# A minibinder against a bacterial S4 domain

An arginine in a surface loop, the second of an adjacent pair, stood out at this site, amid further basic side chains from the neighbouring loops and helices. The site belonged to a bacterial RNA-binding S4 domain-containing protein, and the binder was a 79-residue minibinder.

Target sequence: MDVEIRDDMIRLGQVLKLAGVVEDGAQAREAIEAGEVTVNDEVETRRGRQLHPGDTVRLGGEVLTIVRS

Starting binder: QPPPLPPDSEEFNILYDFADDFYDANKPFLPEGLSRGEVESMLFGYINSYSGEERERIARLFNEYRDEAVDLFFEILRQ

Structure prediction before any mutation:
């Protein structure tokens, strides 16, 4: 699934919300802090991690690719 | 003057979560064309939704980093 962003950067917690794979920021940070999320195939536990176009995020079988609109 | 918030610091994460919690709680009721002053006032009022030590920590960080908290809110709003 491609996640289109308007800027050159988006933070990890916001990507999960924007893609609809979590309902809100609280769910995003719970999943991230639990180690359930990877960025570019590495576990990321910081919900403020900066992502850029081309980065890949995974949660629960969902694969998200960040793209610039 | 406090030093700039380091990215990914605990203080940054607390303020980021604070702005994000406010956005999630209020997004269906947010008017268009919010000013920085209006956002600052709304965030300040939202501090009271927390209690105890958590509230005190948020209040202190908000008073120290008001502009940064407002910036984070507008970043969240844009996404």
């Amino acid at each position: 699934m491609d996640v289109e962003i308007r800027d050159d950067m988006i933070r990890l917690g916001q990507v999960l919300k924007l893609a609809g794979v979590v309902e809100d920021g609280a769910q995003a940070r719970e999943a991230i802090e639990a180690g359930e999320v990877t960025v570019n195939d590495e576990v990321e536990t910081r919900r403020g991690r900066q992502l850029h176009p081309g980065d890949t995020v995974r949660l629960g079988g969902e694969v998200l690719t960040i793209v610039r609109s | 003057q406090p030093p700039p918030l380091p990215p990914d610091s605990e203080e940054f994460n607390i303020l980021y979560d604070f702005a994000d919690d406010f956005y999630d709680a209020n997004k269906p009721f947010l008017p268009e064309g919010l000013s920085r002053g209006e956002v600052e006032s709304m965030l300040f009022g939202y501090i009271n939704s927390y209690s105890g030590e958590e509230r005190e920590r948020i209040a202190r960080l908000f008073n120290e980093y008001r502009d940064e908290a407002v910036d984070l809110f507008f970043e969240i709003l844009r996404q």

All structures and binding outcomes here came from computational prediction, and none was measured in an experiment.

At the start, the binder's first helix presented Phe12, Asn13, Tyr16 and a row of aspartates to the target, while its fourth helix lay against target Arg11 and Gln14. Each design was made from the baseline, the best design so far, and its replacements were carried forward only if it ranked higher.

## The first helix and the basic surface

The first design carried D17W. Binder Asp17 had rested against target Arg29 and formed salt bridges with Arg29 and Arg47. The design ranked worse. It could not be placed reliably on the target, plausibly because tryptophan offered the arginines bulk without a complementary charge.

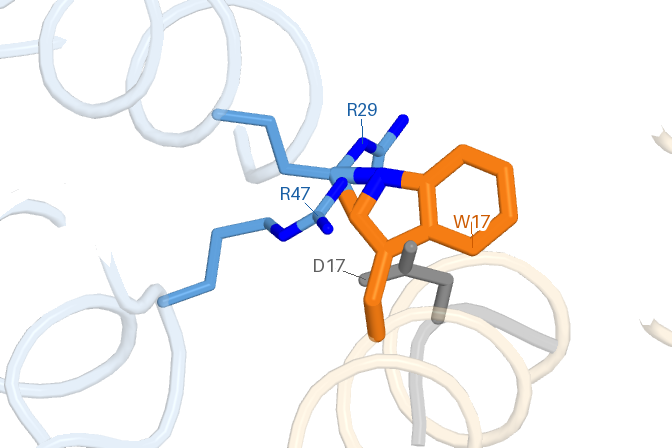
D17W, with the old side chain in gray, the new one in orange, and target Arg29 and Arg47 in blue. Each close-up shows one of several predicted models, with close polar atoms joined by dashes; the text follows the consensus of the predictions, so the two can differ.

One turn earlier, N13D replaced an asparagine that had leaned on target Arg47. Predicted affinity rose, and this design became the baseline. Asp13 lay against target Arg46 in a salt bridge, so adding charge with little change in size probably suited this loop. The binder's Pro7 backbone also gained a hydrogen bond to Arg46, and its Tyr16 shifted its packing from target Gln14 to Arg47 and Gly48.

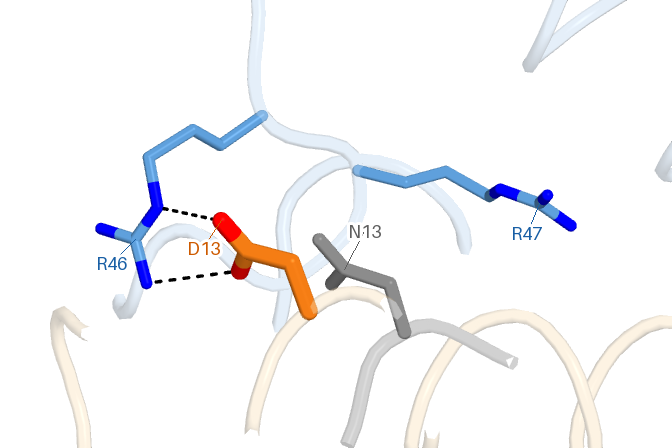
N13D beside target Arg46 and Arg47.

D17W was then tried on the new baseline, where Asp17 paired with target Arg47 and sat near the like charge of target Glu33. The design ranked far lower. The tryptophan touched Arg29 and Arg47, but the binder shifted and lost the bonds from Pro7 and Asp13 to target Arg46. The new packing apparently could not repay the lost charge pairing.

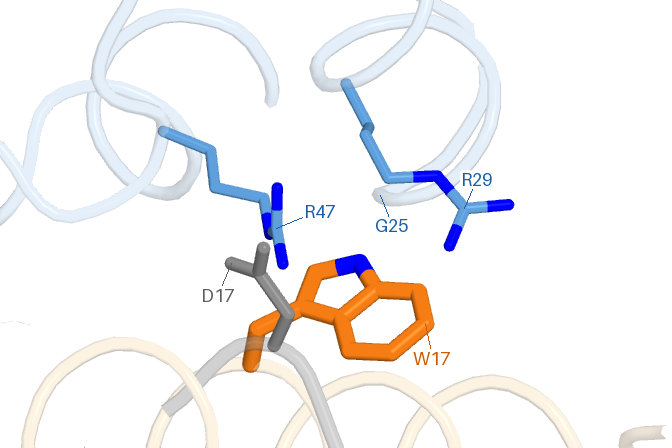
D17W with target Gly25, Arg29 and Arg47.

D24N altered binder Asp24, which had formed a salt bridge with target Lys17 and a hydrogen bond to the backbone of target Gly25. It was predicted to diminish binding sharply, and no dependable bound arrangement emerged. Because asparagine is nearly the same size as aspartate, the missing charge was the likely cause.

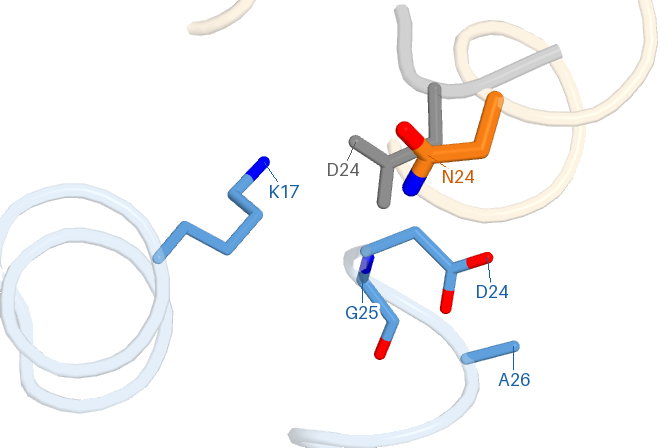
Binder D24N near target Lys17, Asp24, Gly25 and Ala26.

The next design combined P7D, F12I and Y16Q. The Pro7 backbone had bonded to target Arg46, and Phe12 had touched target Arg11. Tyr16 had nestled against target Arg11, Arg47 and Gly48 while hydrogen bonding to Gln14. The ranking was essentially unchanged, so the baseline stayed. Binder Asp7 kept the backbone bond and reached target Gln50, Ile12 only grazed Arg11, and Gln16 retained just the Arg11 contact. Gains elsewhere, including a salt bridge from binder Glu10 to target Arg47, may have offset the lost aromatic packing.

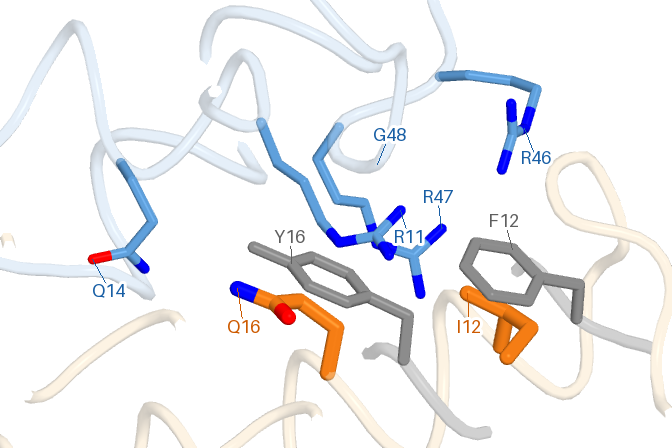
Y16Q and F12I with target Arg11, Gln14, Arg46, Arg47 and Gly48.

## The margins of the interface

N26A changed a first-helix asparagine that had no persistent contact with the target. The design ranked far better and became the baseline. Ala26 made no lasting contact either, so the interface did not explain the gain. Alanine favours helices more than asparagine does and may have steadied the binder's fold.

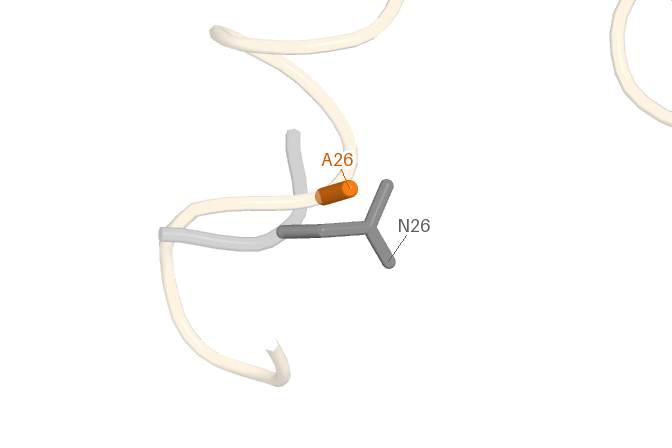
N26A, with no target residue near enough to be drawn.

D8E, S51E and R78N came together. Binder Asp8 had only brushed target Arg46, while Ser51 in a loop and Arg78 in the fourth helix had no steady partner. Predicted affinity held about level, and the replacements were not kept. Glu8 still brushed Arg46, Glu51 stayed unengaged and Asn78 grazed target Arg6, contacts probably too marginal to matter.

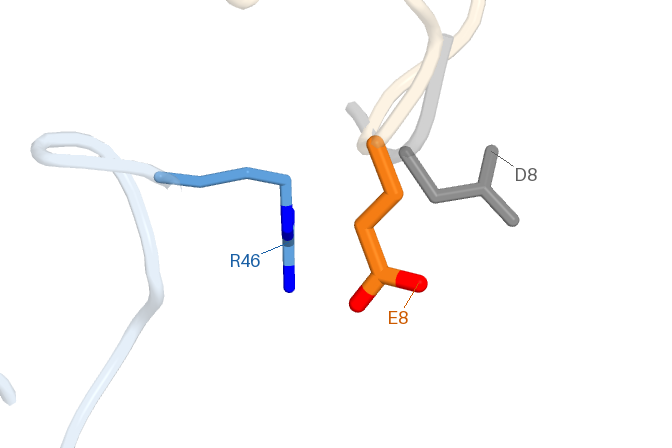
D8E beside target Arg46.

A25S added a hydroxyl to a first-helix alanine without a stable target contact. Predicted affinity fell steeply. Ser25 found no partner, and binder Gln79 lost its contact with target Gln14, which hardly explained so large a drop. Serine's weaker helix preference or its polarity may have unsettled the fold.

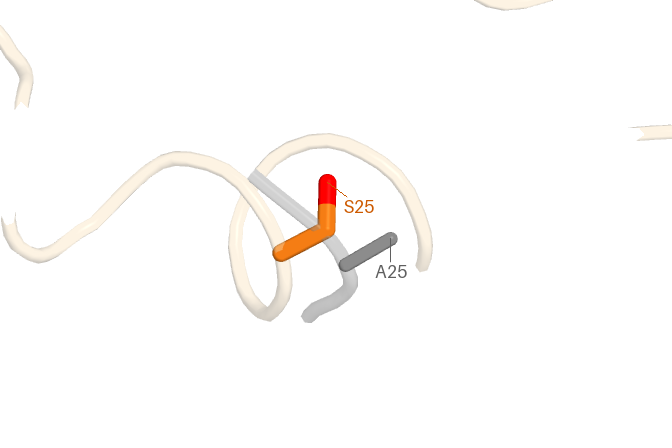
A25S, with no target residue within drawing range.

## The arginine loops and the adjoining helices

Y16S removed the ring that had lain against target Arg11, Arg47 and Gly48, from the residue that bonded to target Gln14. This design ranked far worse. Ser16 scarcely reached Arg11, and binder Asp20 and Asp21 lost their salt bridges to Arg47, although other bridges formed. The tyrosine probably both filled space and helped position Arg47.

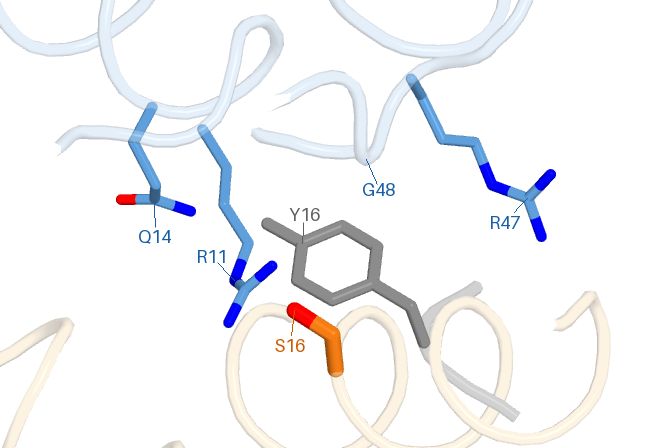
Y16S among target Arg11, Gln14, Arg47 and Gly48.

Another design joined P6D and P7E, in the binder's opening loop, with R78N. Of the old residues, only Pro7 had a steady contact, its backbone bond to target Arg46. The combination was expected to enhance affinity and became the baseline. Glu7 kept that bond and added a salt bridge to target Arg11 and a hydrogen bond to target Gln50. The Asn78 backbone bonded to target Arg6, Asp6 stayed free, and binder Phe12 left Arg11. The new polar contacts probably helped, though no single replacement could be credited.

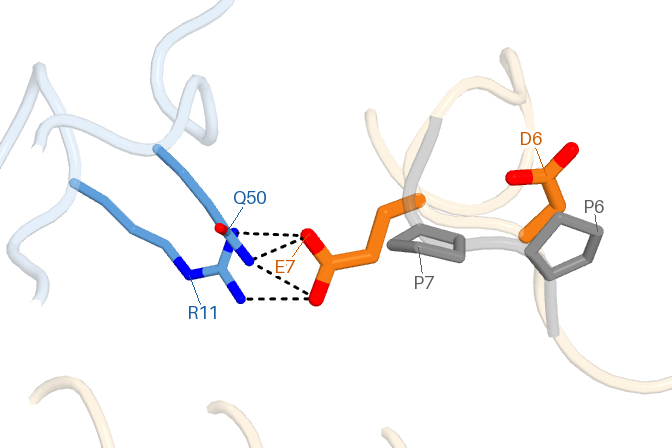
P7E and P6D with target Arg11 and Gln50.

D21T replaced a first-helix aspartate that had bridged target Arg29 and Arg47. The design ranked much lower. Thr21 had no lasting contact, and binder Glu7 and Asp13 lost their hold on target Arg46. Binder Asp17 picked up Arg29, but removing the charge between the arginines seemed to have disturbed the wider network.

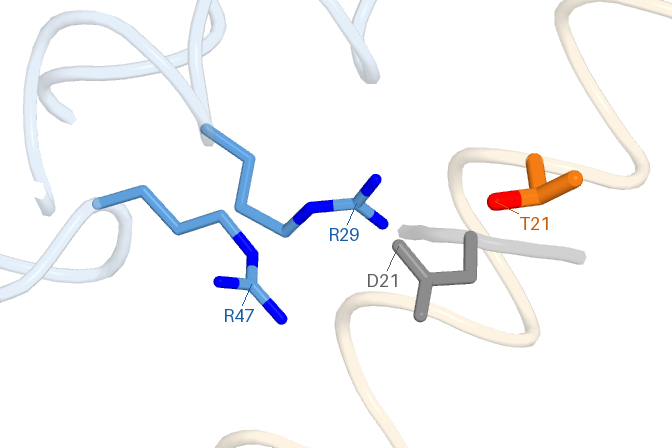
D21T with target Arg29 and Arg47.

Y16W, D21S and E75L were made at once. Tyr16 had contacted target Arg11, Gln14, Arg47 and Gly48, Asp21 had paired with Arg29 and Arg47, and Glu75 on the fourth helix had paired with Arg11. Predicted affinity dropped sharply, and the binder's placement became uncertain. The loss of the acids was a plausible cause, but could not be separated from the effect of the larger ring.

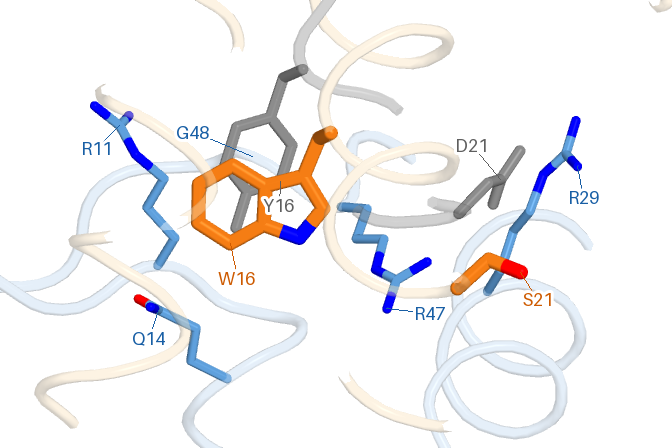
Y16W and D21S with target Arg11, Gln14, Arg29, Arg47 and Gly48.

D24M, E75W and Q79I made polar positions hydrophobic. Binder Asp24 had paired with target Lys17 and Glu75 with target Arg11, while the terminal Gln79 had rested on target Ile10 and Gln14. The design ranked far below the baseline and gave no trustworthy complex. Lost salt bridges were again the likely reason, in keeping with D24N.

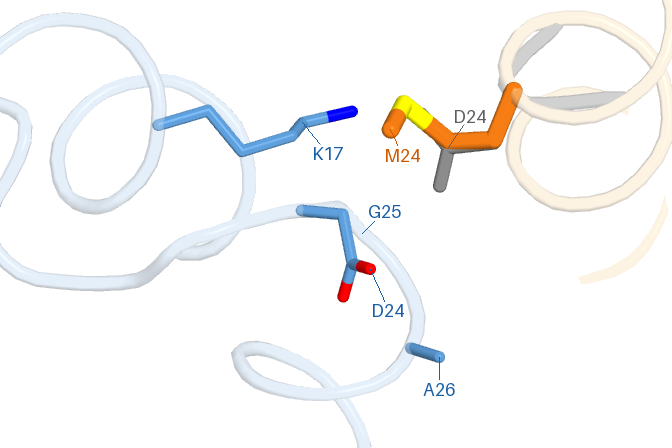
Binder D24M, laid onto the earlier design's pose, near target Lys17, Asp24, Gly25 and Ala26.

D17S put a small, neutral residue where Asp17 had paired with target Arg47, close to target Glu33. It was expected to reduce affinity. Ser17 only skimmed Arg47, and the bonds from binder Glu7 and Asp13 to target Arg46 disappeared. With both serine and tryptophan ranking lower, the charge here seemed worth any repulsion from Glu33.

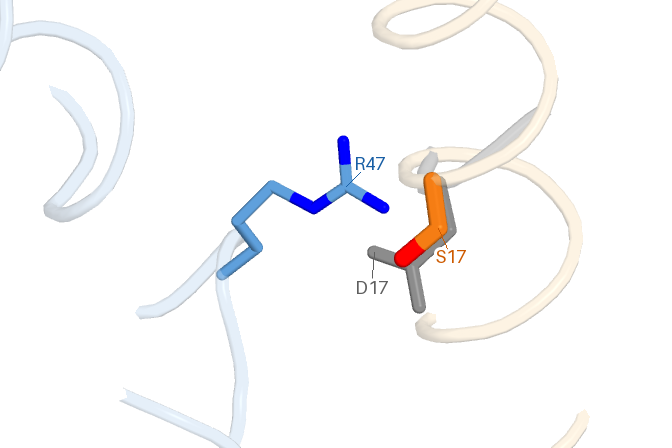
D17S beside target Arg47.

Y16E, D24T and I76E followed as a set. Tyr16 had lain against the target's arginine loops and bonded to its Gln14, binder Asp24 had paired with target Lys17, and Ile76 had covered Gln14. The design ranked far worse, with no reliable position on the target. Extra negative charge apparently could not substitute for the lost packing and the lysine pairing.

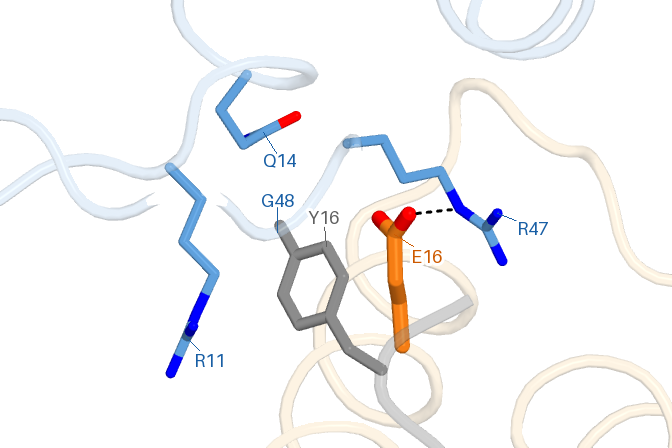
Y16E with target Arg11, Gln14, Arg47 and Gly48.

Y16Q was next made alone, replacing the tyrosine that touched target Arg11, Gln14, Arg47 and Gly48. It was predicted to diminish binding greatly. Gln16 made only glancing contact with Arg11, Arg47 and Gly48, suggesting that a flexible amide could not fill the ring's place. The same replacement had been tolerated alongside P7D and F12I, perhaps because those changes or the earlier baseline masked its cost.

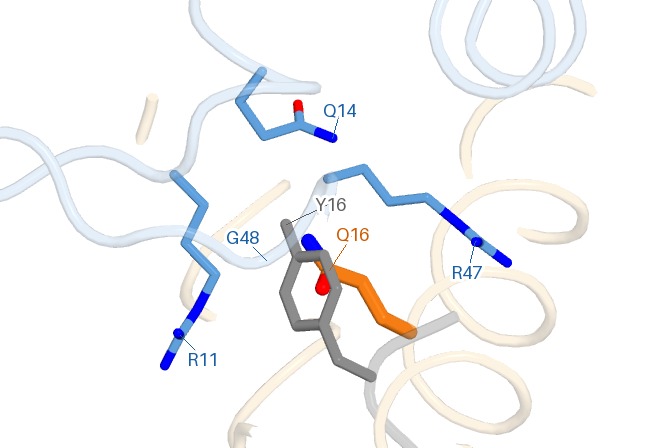
Y16Q among target Arg11, Gln14, Arg47 and Gly48.

E7L exchanged the loop glutamate that had engaged target Arg11, Arg46 and Gln50. Predicted affinity fell. Leu7 kept only the backbone bond to Arg46, and binder Phe12 returned to Arg11. This suggested that the glutamate's side-chain contacts contributed in their own right.

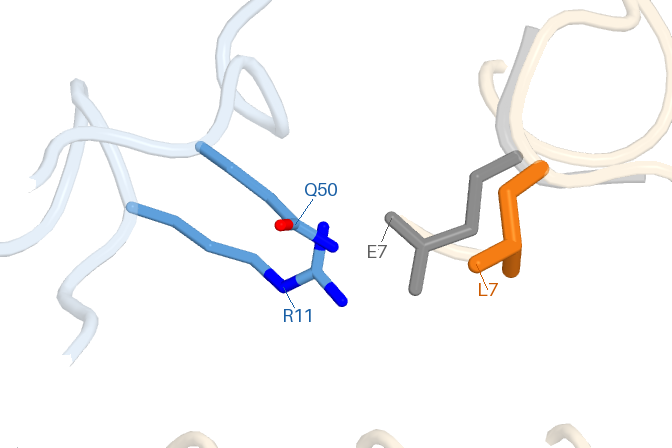
E7L with target Arg11 and Gln50.

Y16E, D17W and Q79L were combined. Tyr16 had met target Arg11, Gln14, Arg47 and Gly48, Asp17 had paired with Arg47, and Gln79 had touched Ile10 and Gln14. The design ranked far lower, even though every new residue made contact. Glu16 touched Arg11 and formed a salt bridge with Arg47, Trp17 spread over target Gly25, Ala26, Arg29 and Arg47, and Leu79 kept the old partners. Binder Asp21, however, lost its bridge to Arg47. Earlier designs pointed to the loss of Tyr16 and Asp17 as the probable cause.

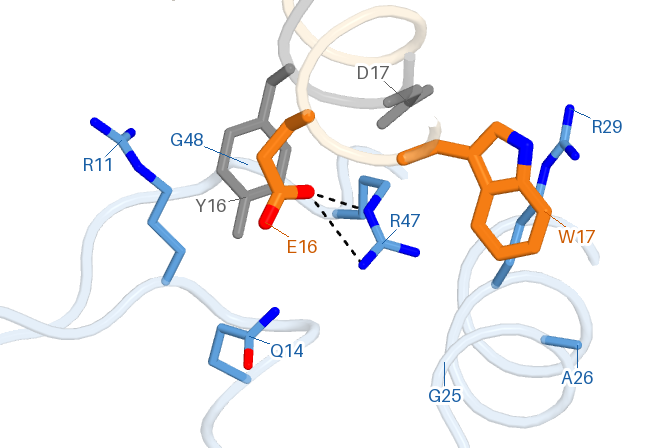
Y16E and D17W with target Arg11, Gln14, Gly25, Ala26, Arg29, Arg47 and Gly48.

## The whole interface

The best design carried P6D, P7E, N13D, N26A and R78N. It ranked far higher than the starting binder, and its interface was predicted with confidence.

Final binder: QPPPLDEDSEEFDILYDFADDFYDAAKPFLPEGLSRGEVESMLFGYINSYSGEERERIARLFNEYRDEAVDLFFEILNQ

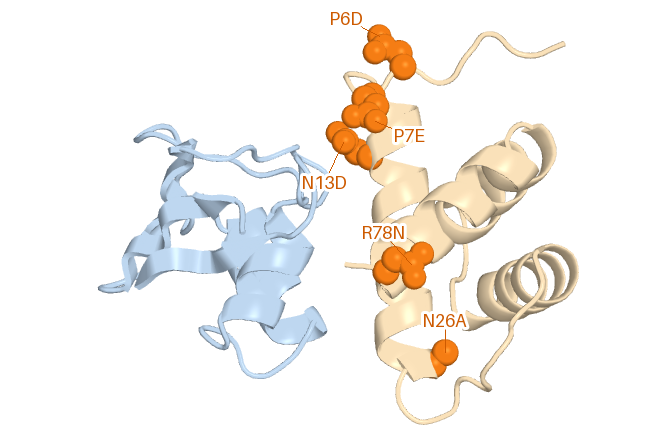
The final complex, with the target in pale blue, the binder in pale orange, and side chains that differ from the start as orange spheres.

The predictions favoured a binder whose acids each faced a basic partner. Along the first helix, Asp13 met target Arg46, Asp17 met Arg47, Asp21 met Arg29 and Arg47, and Asp24 met Lys17. Among these acids they favoured tyrosine at position 16, lying against the target's arginine loops and bonding to its Gln14. In the opening loop, a glutamate at position 7 that reached target Arg11 and Gln50 was preferred to leucine. Away from the contacts, alanine was favoured at positions 25 and 26, possibly for helix stability.

Binder Asp20 also bridged target Lys17 and Arg47 but was never varied. Glu75, Ile76, Asn78 and Gln79 completed the modelled interface, though their positions were changed only in combinations, leaving their individual worth uncertain.

The predictions disfavoured neutral residues at binder positions 17, 21 and 24, whether bulky like tryptophan at 17 or as conservative as asparagine at 24. They also disfavoured serine or glutamine alone in place of Tyr16, and serine at position 25. Neither added acids nor added hydrophobic surface rescued the designs that gave up both the tyrosine and one of those aspartates.